# A minibinder against the sheet face of a diguanylate cyclase

The binder covered a largely hydrophobic stretch of β-sheet on diguanylate cyclase from Paludibacterium denitrificans, bordered by loops and a cluster of acidic side chains. All structures and binding outcomes described here are computer predictions, not measurements.

Target sequence: MCNKAHLLFIDLDGFKPINDQLGHEAGDQALIEVARRLKCTVGKNDFIGRLGGDEFVVILTQTTDHEDALSMARTLISAISIPMHILSAKIPRTLGASIGIVAISPGARNSNHDTDRSRSRNVSSETLG

Starting design, a 63-residue minibinder: MKERTFVFIQDENGRITLYPFDDEKDAEEFVEYYEKQGYPLESVRMKNKKGEDIYFVIIFYPQ

Here is the predicted structure of the unmutated complex.
Amino acid sequence: MCNKAHLLFIDLDGFKPINDQLGHEAGDQALIEVARRLKCTVGKNDFIGRLGGDEFVVILTQTTDHEDALSMARTLISAISIPMHILSAKIPRTLGASIGIVAISPGARNSNHDTDRSRSRNVSSETLG
Amino acid sequence: MKERTFVFIQDENGRITLYPFDDEKDAEEFVEYYEKQGYPLESVRMKNKKGEDIYFVIIFYPQ
């Protein structure tokens, strides 16, 4: 049975000020907490990865339609937005997130599959945040 | 112009994982190999908040 999948590209908002004001150890603590919140929110079969800096990717493998992916993205933004306690800060710090969403179809191929990377196509995407 | 490519591979159980590469050229050669073998794949280009292109390639397990 073909499952729909969605790729969520996550950019954090407000991360640089944590590094600048509280140092790189504080920034690392913030990224660890974001990863924890992502892991606690998505399903056990979903992929979570950090791409570098303040960028993450989530691949949802069990979404039934695009609205499921949108609902998950909103939940992730809300989870990331909960204030977090960083060891060196006197008050909780708040992050935001912008999430790009694109559907991928593992079992249904479009005749326009162009695998030449110099001619790759954008697919439709949607940004929340 | 900066390019970043991330390649994901689906295994026989349907799990997707990120395949590591040391540089973009190795990633491109890896993708071409699977393309020539007829593996289903999808290539997606997205932009980060700085406007830089990020390429995601998902190589699916053949059905």

The target's Leu7, Phe9, Phe47, Leu51, Val57, Ile59 and Val102 formed the floor of the site. Its Asp11, Asp54 and Glu55 lay at one edge, and its Ile104 and Pro106 at another. Each trial mutated the binder and was compared with the reference, the best design up to that point.

## The binder's first strand and its loops

In trial 1, Asp11Thr left predicted binding about unchanged. The aspartate, on the binder's first strand, had no stable contact, whereas threonine packed against target Phe47. The binder shifted, however, and its Phe6 and Phe8 lost target Leu51 and Phe47, respectively, so gains and losses may have cancelled.

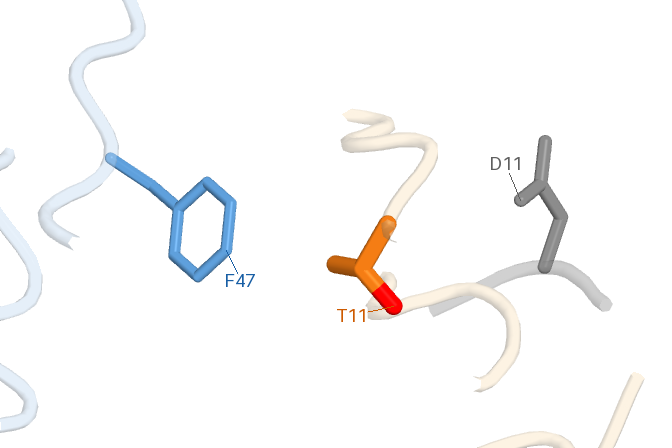
Asp11Thr near target Phe47, with the old binder laid onto the new pose; the old side chain is gray, the new one orange and target residues blue. Throughout, dashed lines are the polar contacts of just the one model drawn; the text goes by what most predictions agree on, which may be fewer bonds.

Val7Gln, in trial 2, came out behind in the prediction. Valine had not engaged the target, and glutamine reached target Leu51. The binder moved, and the loss of hydrophobic packing by its neighboring Phe6 and Phe8 probably outweighed the new contacts.

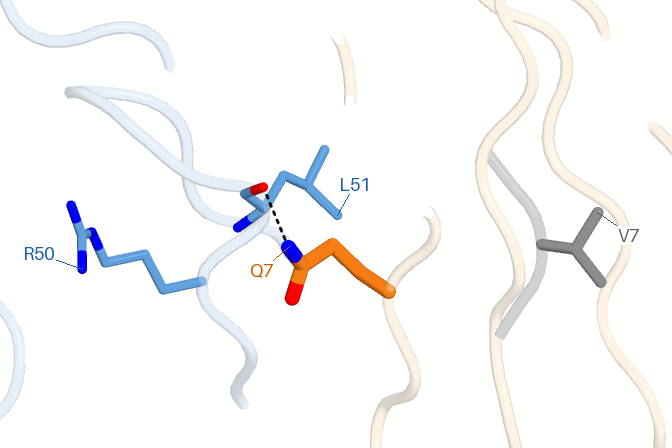
Val7Gln with target Arg50 and Leu51, the old binder laid onto the new pose.

Trial 3, Lys47Glu + Lys49Leu, was predicted to weaken binding greatly. Binder Lys47, on the third strand, had only grazed target Phe9, and glutamate held no contact. Binder Lys49, in the following loop, had formed a salt bridge with target Asp54 and hydrogen bonds with target Asp11 and the Leu12 backbone. In a shifted pose, leucine merely rested on target Ser98. Both mutations removed positive charge near an acidic patch, a plausible cost that could not be divided between them.

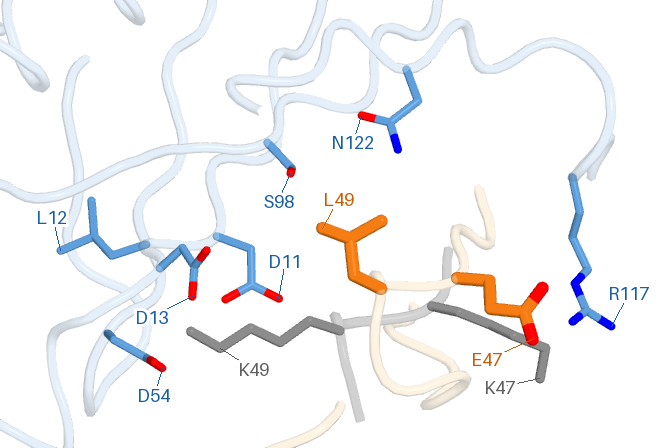
Lys47Glu + Lys49Leu with target Asp11, Leu12, Asp13, Asp54, Ser98, Arg117 and Asn122.

In trial 4, Thr5Phe outperformed the starting design in silico and became the reference. The first-strand threonine had hydrogen-bonded to target Arg117, while phenylalanine found no lasting partner. Binder Arg4 also lost its hydrogen bond to the target's Leu51 backbone. These contacts did not explain the gain.

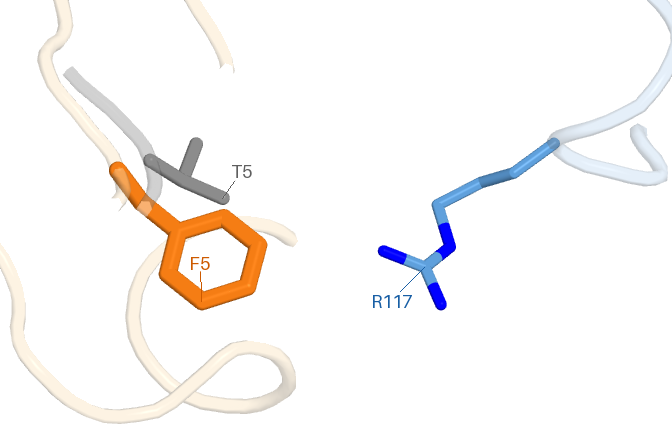
Thr5Phe beside target Arg117.

Trial 5 applied Val7Gln to the new reference and was computed to be strongly unfavorable. Unlike valine, glutamine hydrogen-bonded to the backbone of target Arg50. The pose changed again, separating binder Phe8 from target Val57 and binder Asn48 from target Glu55. The new bond apparently could not repay that disruption.

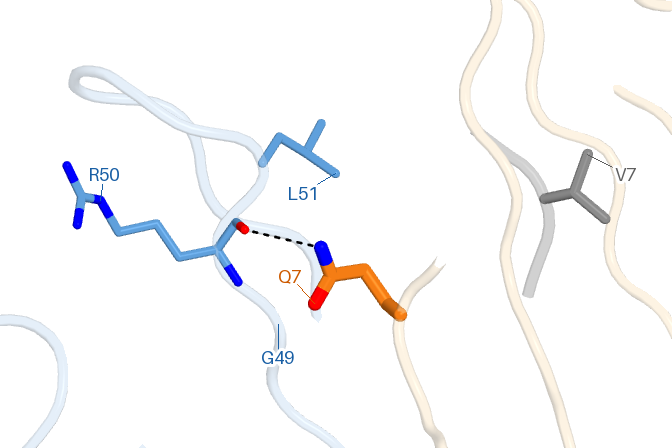
Val7Gln with target Gly49, Arg50 and Leu51, the old binder laid onto the new pose.

Glu12Asp made no clear difference to the prediction in trial 6. Neither residue at this binder loop position engaged the target, and shortening the side chain preserved its charge.

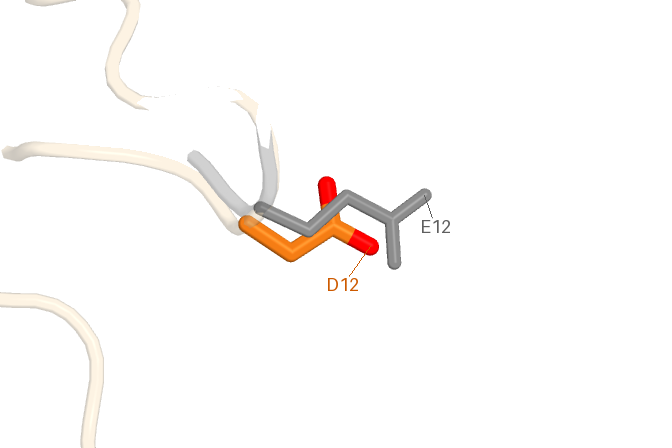
Glu12Asp, with no target residue close enough to be drawn.

In trial 7, Val7Gln + Ile9His underperformed badly in silico. Neither original first-strand residue had a stable target contact. Glutamine gained none, and histidine only brushed target Phe47. The binder shifted, its Phe8 leaving target Val57 and its Ile16 leaving target Ile59. Val7Gln alone had already been strongly unfavorable, so the histidine's share was unclear.

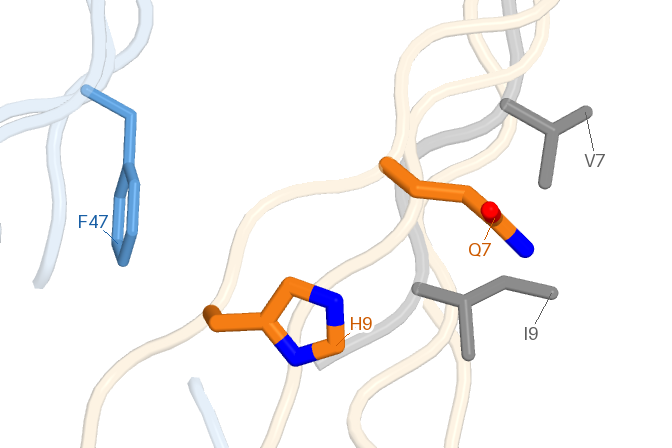
Val7Gln + Ile9His near target Phe47, the old binder laid onto the new pose.

## The target's Ile104 and Phe47 margins

Trial 8, Glu42Gln, came out level with the reference in the prediction. Glutamine kept the third-strand glutamate's packing against target Ile104 and, with a shift in pose, added a hydrogen bond to the target's Ser105 backbone. The position seemed to accept either an acid or an amide.

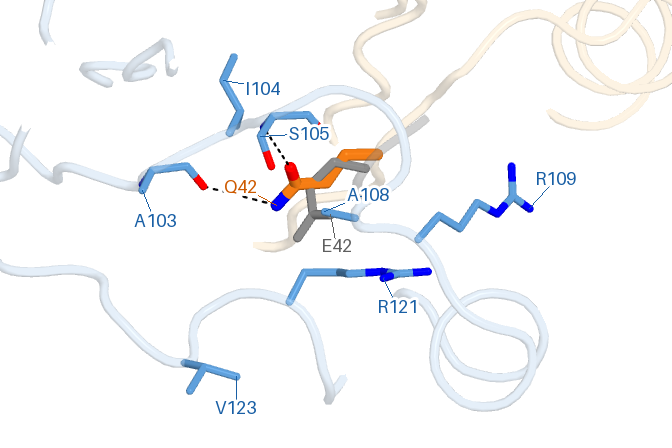
Glu42Gln with target Ala103, Ile104, Ser105, Ala108, Arg109, Arg121 and Val123.

Phe8Ser + Phe60Trp was expected to hurt binding in trial 9. Binder Phe8 had packed against target Phe47, Val57 and Ile59, but the small, polar serine barely reached Ile59. In the binder's terminal loop, tryptophan kept the phenylalanine's contact with target Pro106 and exchanged Ile104 for Ala5 as the pose shifted. Uncovering the hydrophobic patch was the likelier cost, although this pair could not establish that.

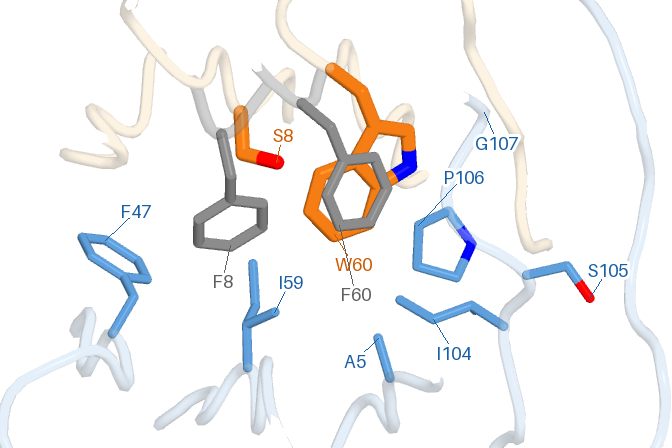
Phe8Ser + Phe60Trp with target Ala5, Phe47, Ile59, Ile104, Ser105, Pro106 and Gly107.

In trial 10, Asp11Thr was computed to be unfavorable, although it had been neutral in the starting design. This time neither residue contacted the target steadily, and binder Arg4 regained its hydrogen bond to the target's Leu51 backbone. The contacts gave no reason for the decline.

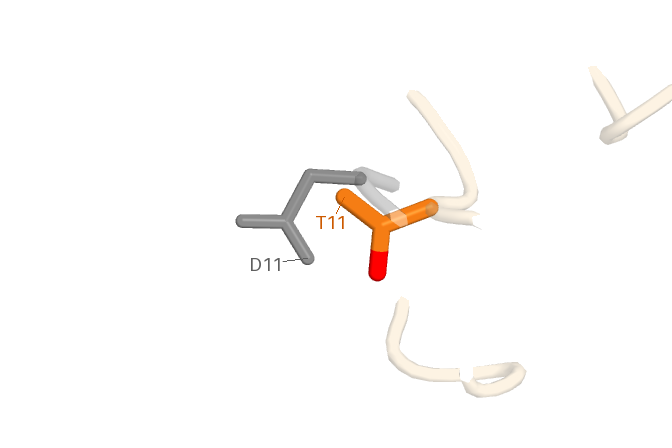
Asp11Thr, with no target residue near enough to be shown.

Trial 11 made Phe60Trp alone, and predicted binding held about steady. Tryptophan retained target Ile104 and Pro106, extended to Ala5 and Ser105, and hydrogen-bonded to the Ser105 backbone. The larger ring was tolerated but not adopted, which pointed to Phe8Ser as the liability in trial 9.

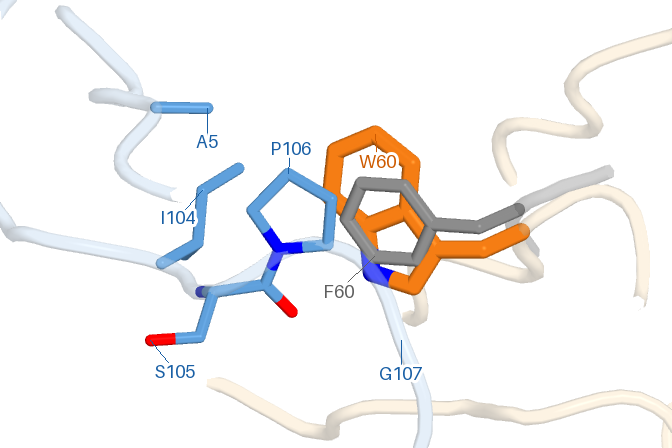
Phe60Trp with target Ala5, Ile104, Ser105, Pro106 and Gly107.

## The hydrophobic floor

Ile54Val came out ahead in the prediction in trial 12 and joined Thr5Phe in the reference. Both residues, on the binder's fourth strand, packed against target Phe9. Valine keeps the β-branching that suits a strand and is one carbon smaller. It may have fitted more easily, though the unchanged contacts did not show why.

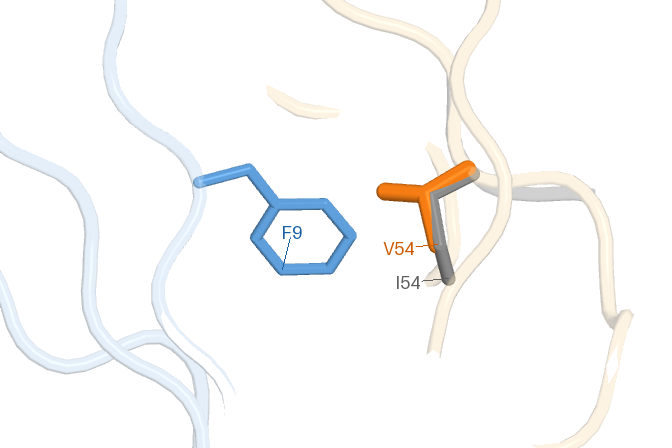
Ile54Val against target Phe9.

In trial 13, Phe8His was predicted to weaken binding sharply. Histidine kept none of the phenylalanine's packing against target Phe47, Val57 and Ile59. The binder moved, and its Phe6 came off target Leu51. Like serine earlier, the more polar ring appeared ill suited to this nonpolar patch.

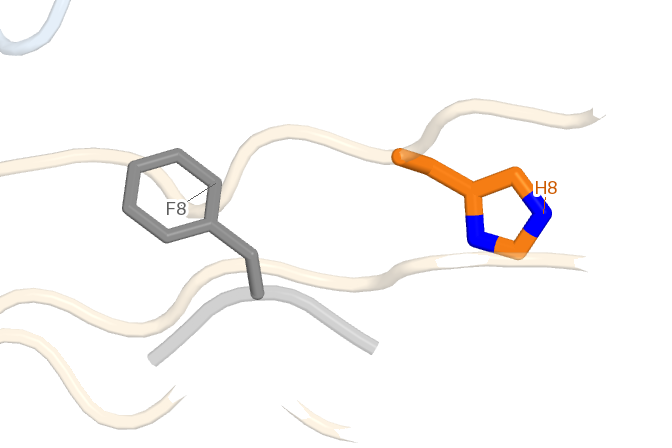
Phe8His, the old binder laid onto the new pose, with no target residue close enough to be drawn.

Phe56Asp, in trial 14, fell far behind in the prediction. The fourth-strand phenylalanine had lain against target Leu7, Phe9 and Leu51. The variant could not be placed on the target with confidence, so its contacts were unknown. Burying a charge among these hydrophobic residues was probably too costly.

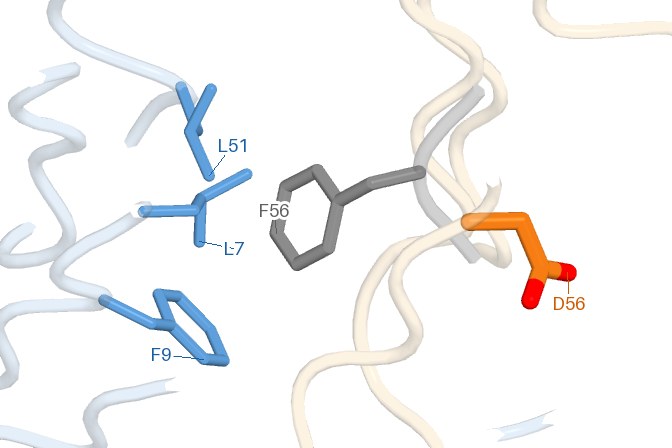
Phe56Asp with target Leu7, Phe9 and Leu51, the variant laid onto the earlier design's pose.

## The acidic edge and the surrounding sheet

Trial 15, Phe8Met + Lys49Met, underperformed in silico. Binder Met8 preserved the packing against target Phe47, Val57 and Ile59, although the pose shifted. Binder Met49 still contacted target Asp11 and reached Ser98, but lacked the lysine's salt bridge to Asp54 and hydrogen bond to Leu12. The missing charge was a likely cause, but a cost from Phe8Met could not be excluded.

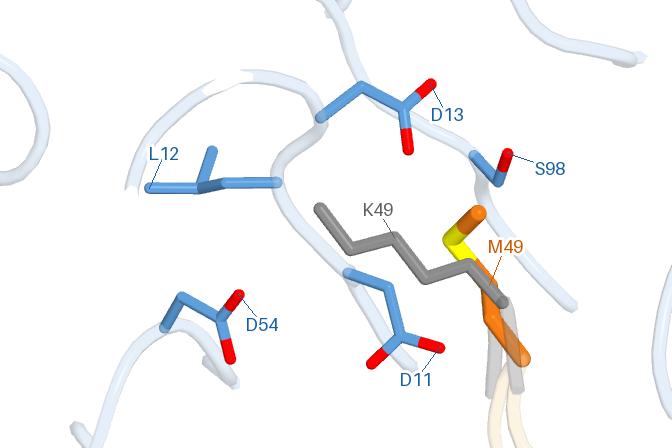
Lys49Met with target Asp11, Leu12, Asp13, Asp54 and Ser98.

In trial 16, Ile58Val + Phe60Trp was predicted to strengthen binding, and both mutations entered the reference. Valine, on the fourth strand, kept the isoleucine's contact with target Ile104. Tryptophan retained target Ile104 and Pro106, added Ala5 and hydrogen-bonded to the Ile104 backbone, while binder Phe56 gained target Val57. Phe60Trp had been neutral on an earlier reference, so the smaller valine may have helped the ring settle, but Ile58Val was never tested alone.

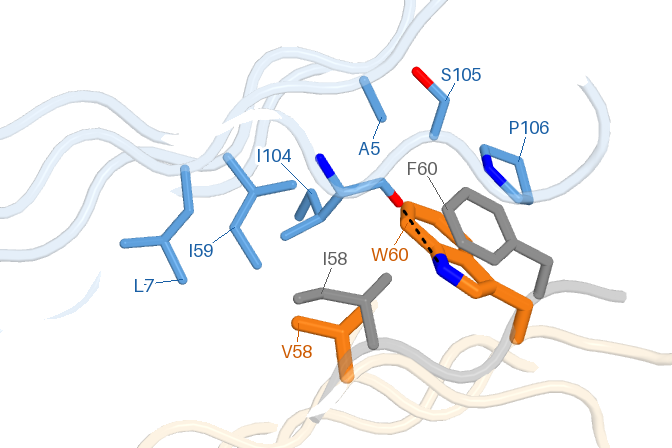
Ile58Val + Phe60Trp with target Ala5, Leu7, Ile59, Ile104, Ser105 and Pro106.

Lys49Leu on its own was expected to hurt in trial 17. Leucine still packed against target Asp11 but lost the lysine's hydrogen bonds and its salt bridge to target Asp54. Together with trials 3 and 15, this suggested that the acidic edge favored a positive charge over nonpolar bulk.

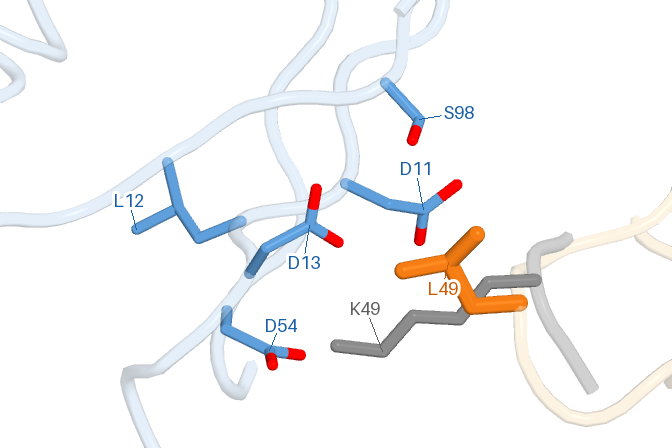
Lys49Leu with target Asp11, Leu12, Asp13, Asp54 and Ser98.

Trial 18, Met46His + Phe56Trp, was computed to be highly unfavorable. The third-strand methionine had spanned target Phe9, Gly100 and Val102, whereas histidine touched only Phe9. Tryptophan kept the phenylalanine's partners, but binder Asn48 lost target Phe9 and Glu55. Either the polar histidine or crowding by the larger ring could have been responsible.

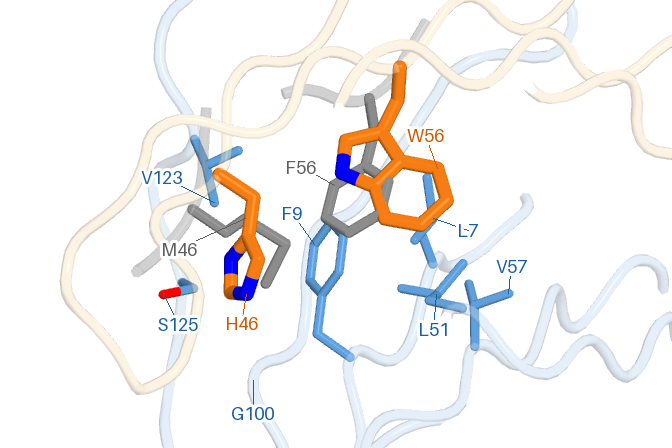
Met46His + Phe56Trp with target Leu7, Phe9, Leu51, Val57, Gly100, Val123 and Ser125.

In trial 19, Asn48Asp was roughly neutral in the prediction and was not kept. The third-strand residue still packed against target Phe9, but its hydrogen bond to target Glu55 gave way to a close pairing of negative charges. Binder Lys49 also lost its backbone hydrogen bond to target Asp11. The contacts did not explain why this was tolerated.

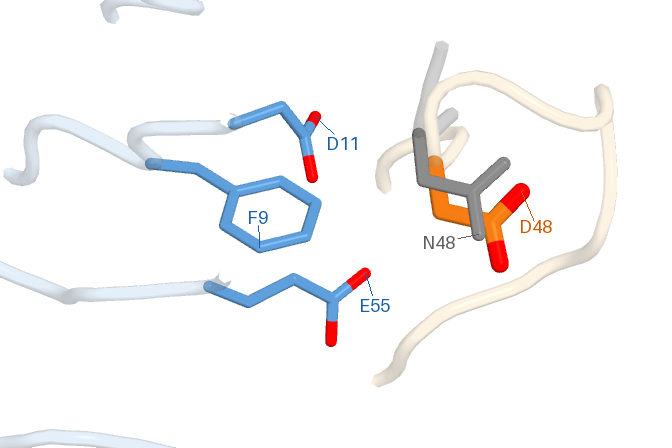
Asn48Asp with target Phe9, Asp11 and Glu55.

## The complex and its interface preferences

The best design overall carried Thr5Phe + Ile54Val + Ile58Val + Phe60Trp. It came out far ahead of the starting design in the prediction, with a confidently modelled interface.

Final design: MKERFFVFIQDENGRITLYPFDDEKDAEEFVEYYEKQGYPLESVRMKNKKGEDVYFVVIWYPQ

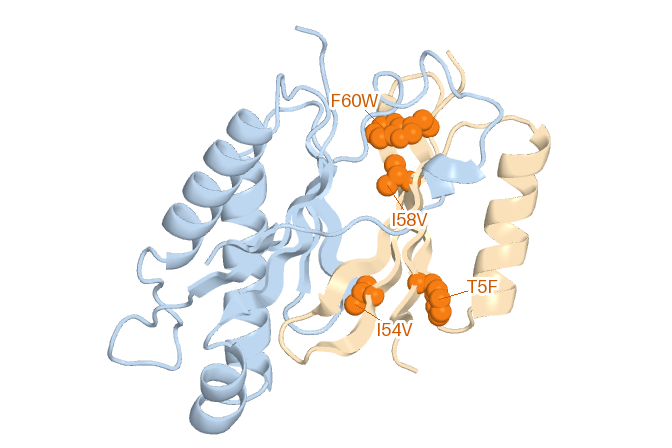
The whole final complex, with the target pale blue, the binder pale orange and side chains that differ from the start as orange spheres.

The predictions favored hydrophobic coverage of the target's sheet, with one well-placed positive charge at its edge. Binder Phe8 covered target Phe47, Val57 and Ile59, and binder Phe56 covered target Leu7, Phe9, Leu51 and Val57. Both positions appeared to need a large nonpolar side chain. Binder Met46 bridged target Phe9 and Val102, though its role was never isolated, and binder Lys49 supplied the charge beside target Asp11 and Asp54.

Around these anchors, the predictions favored valine at binder position 54, the pairing of Val58 and Trp60 against the target's Ile104 loop, and Phe5 for reasons the contacts left open. They disfavored polar or charged residues at binder positions 8 and 56, nonpolar replacements for Lys49, and glutamine at position 7, which repeatedly displaced the binder. New peripheral hydrogen bonds alone brought no predicted gain.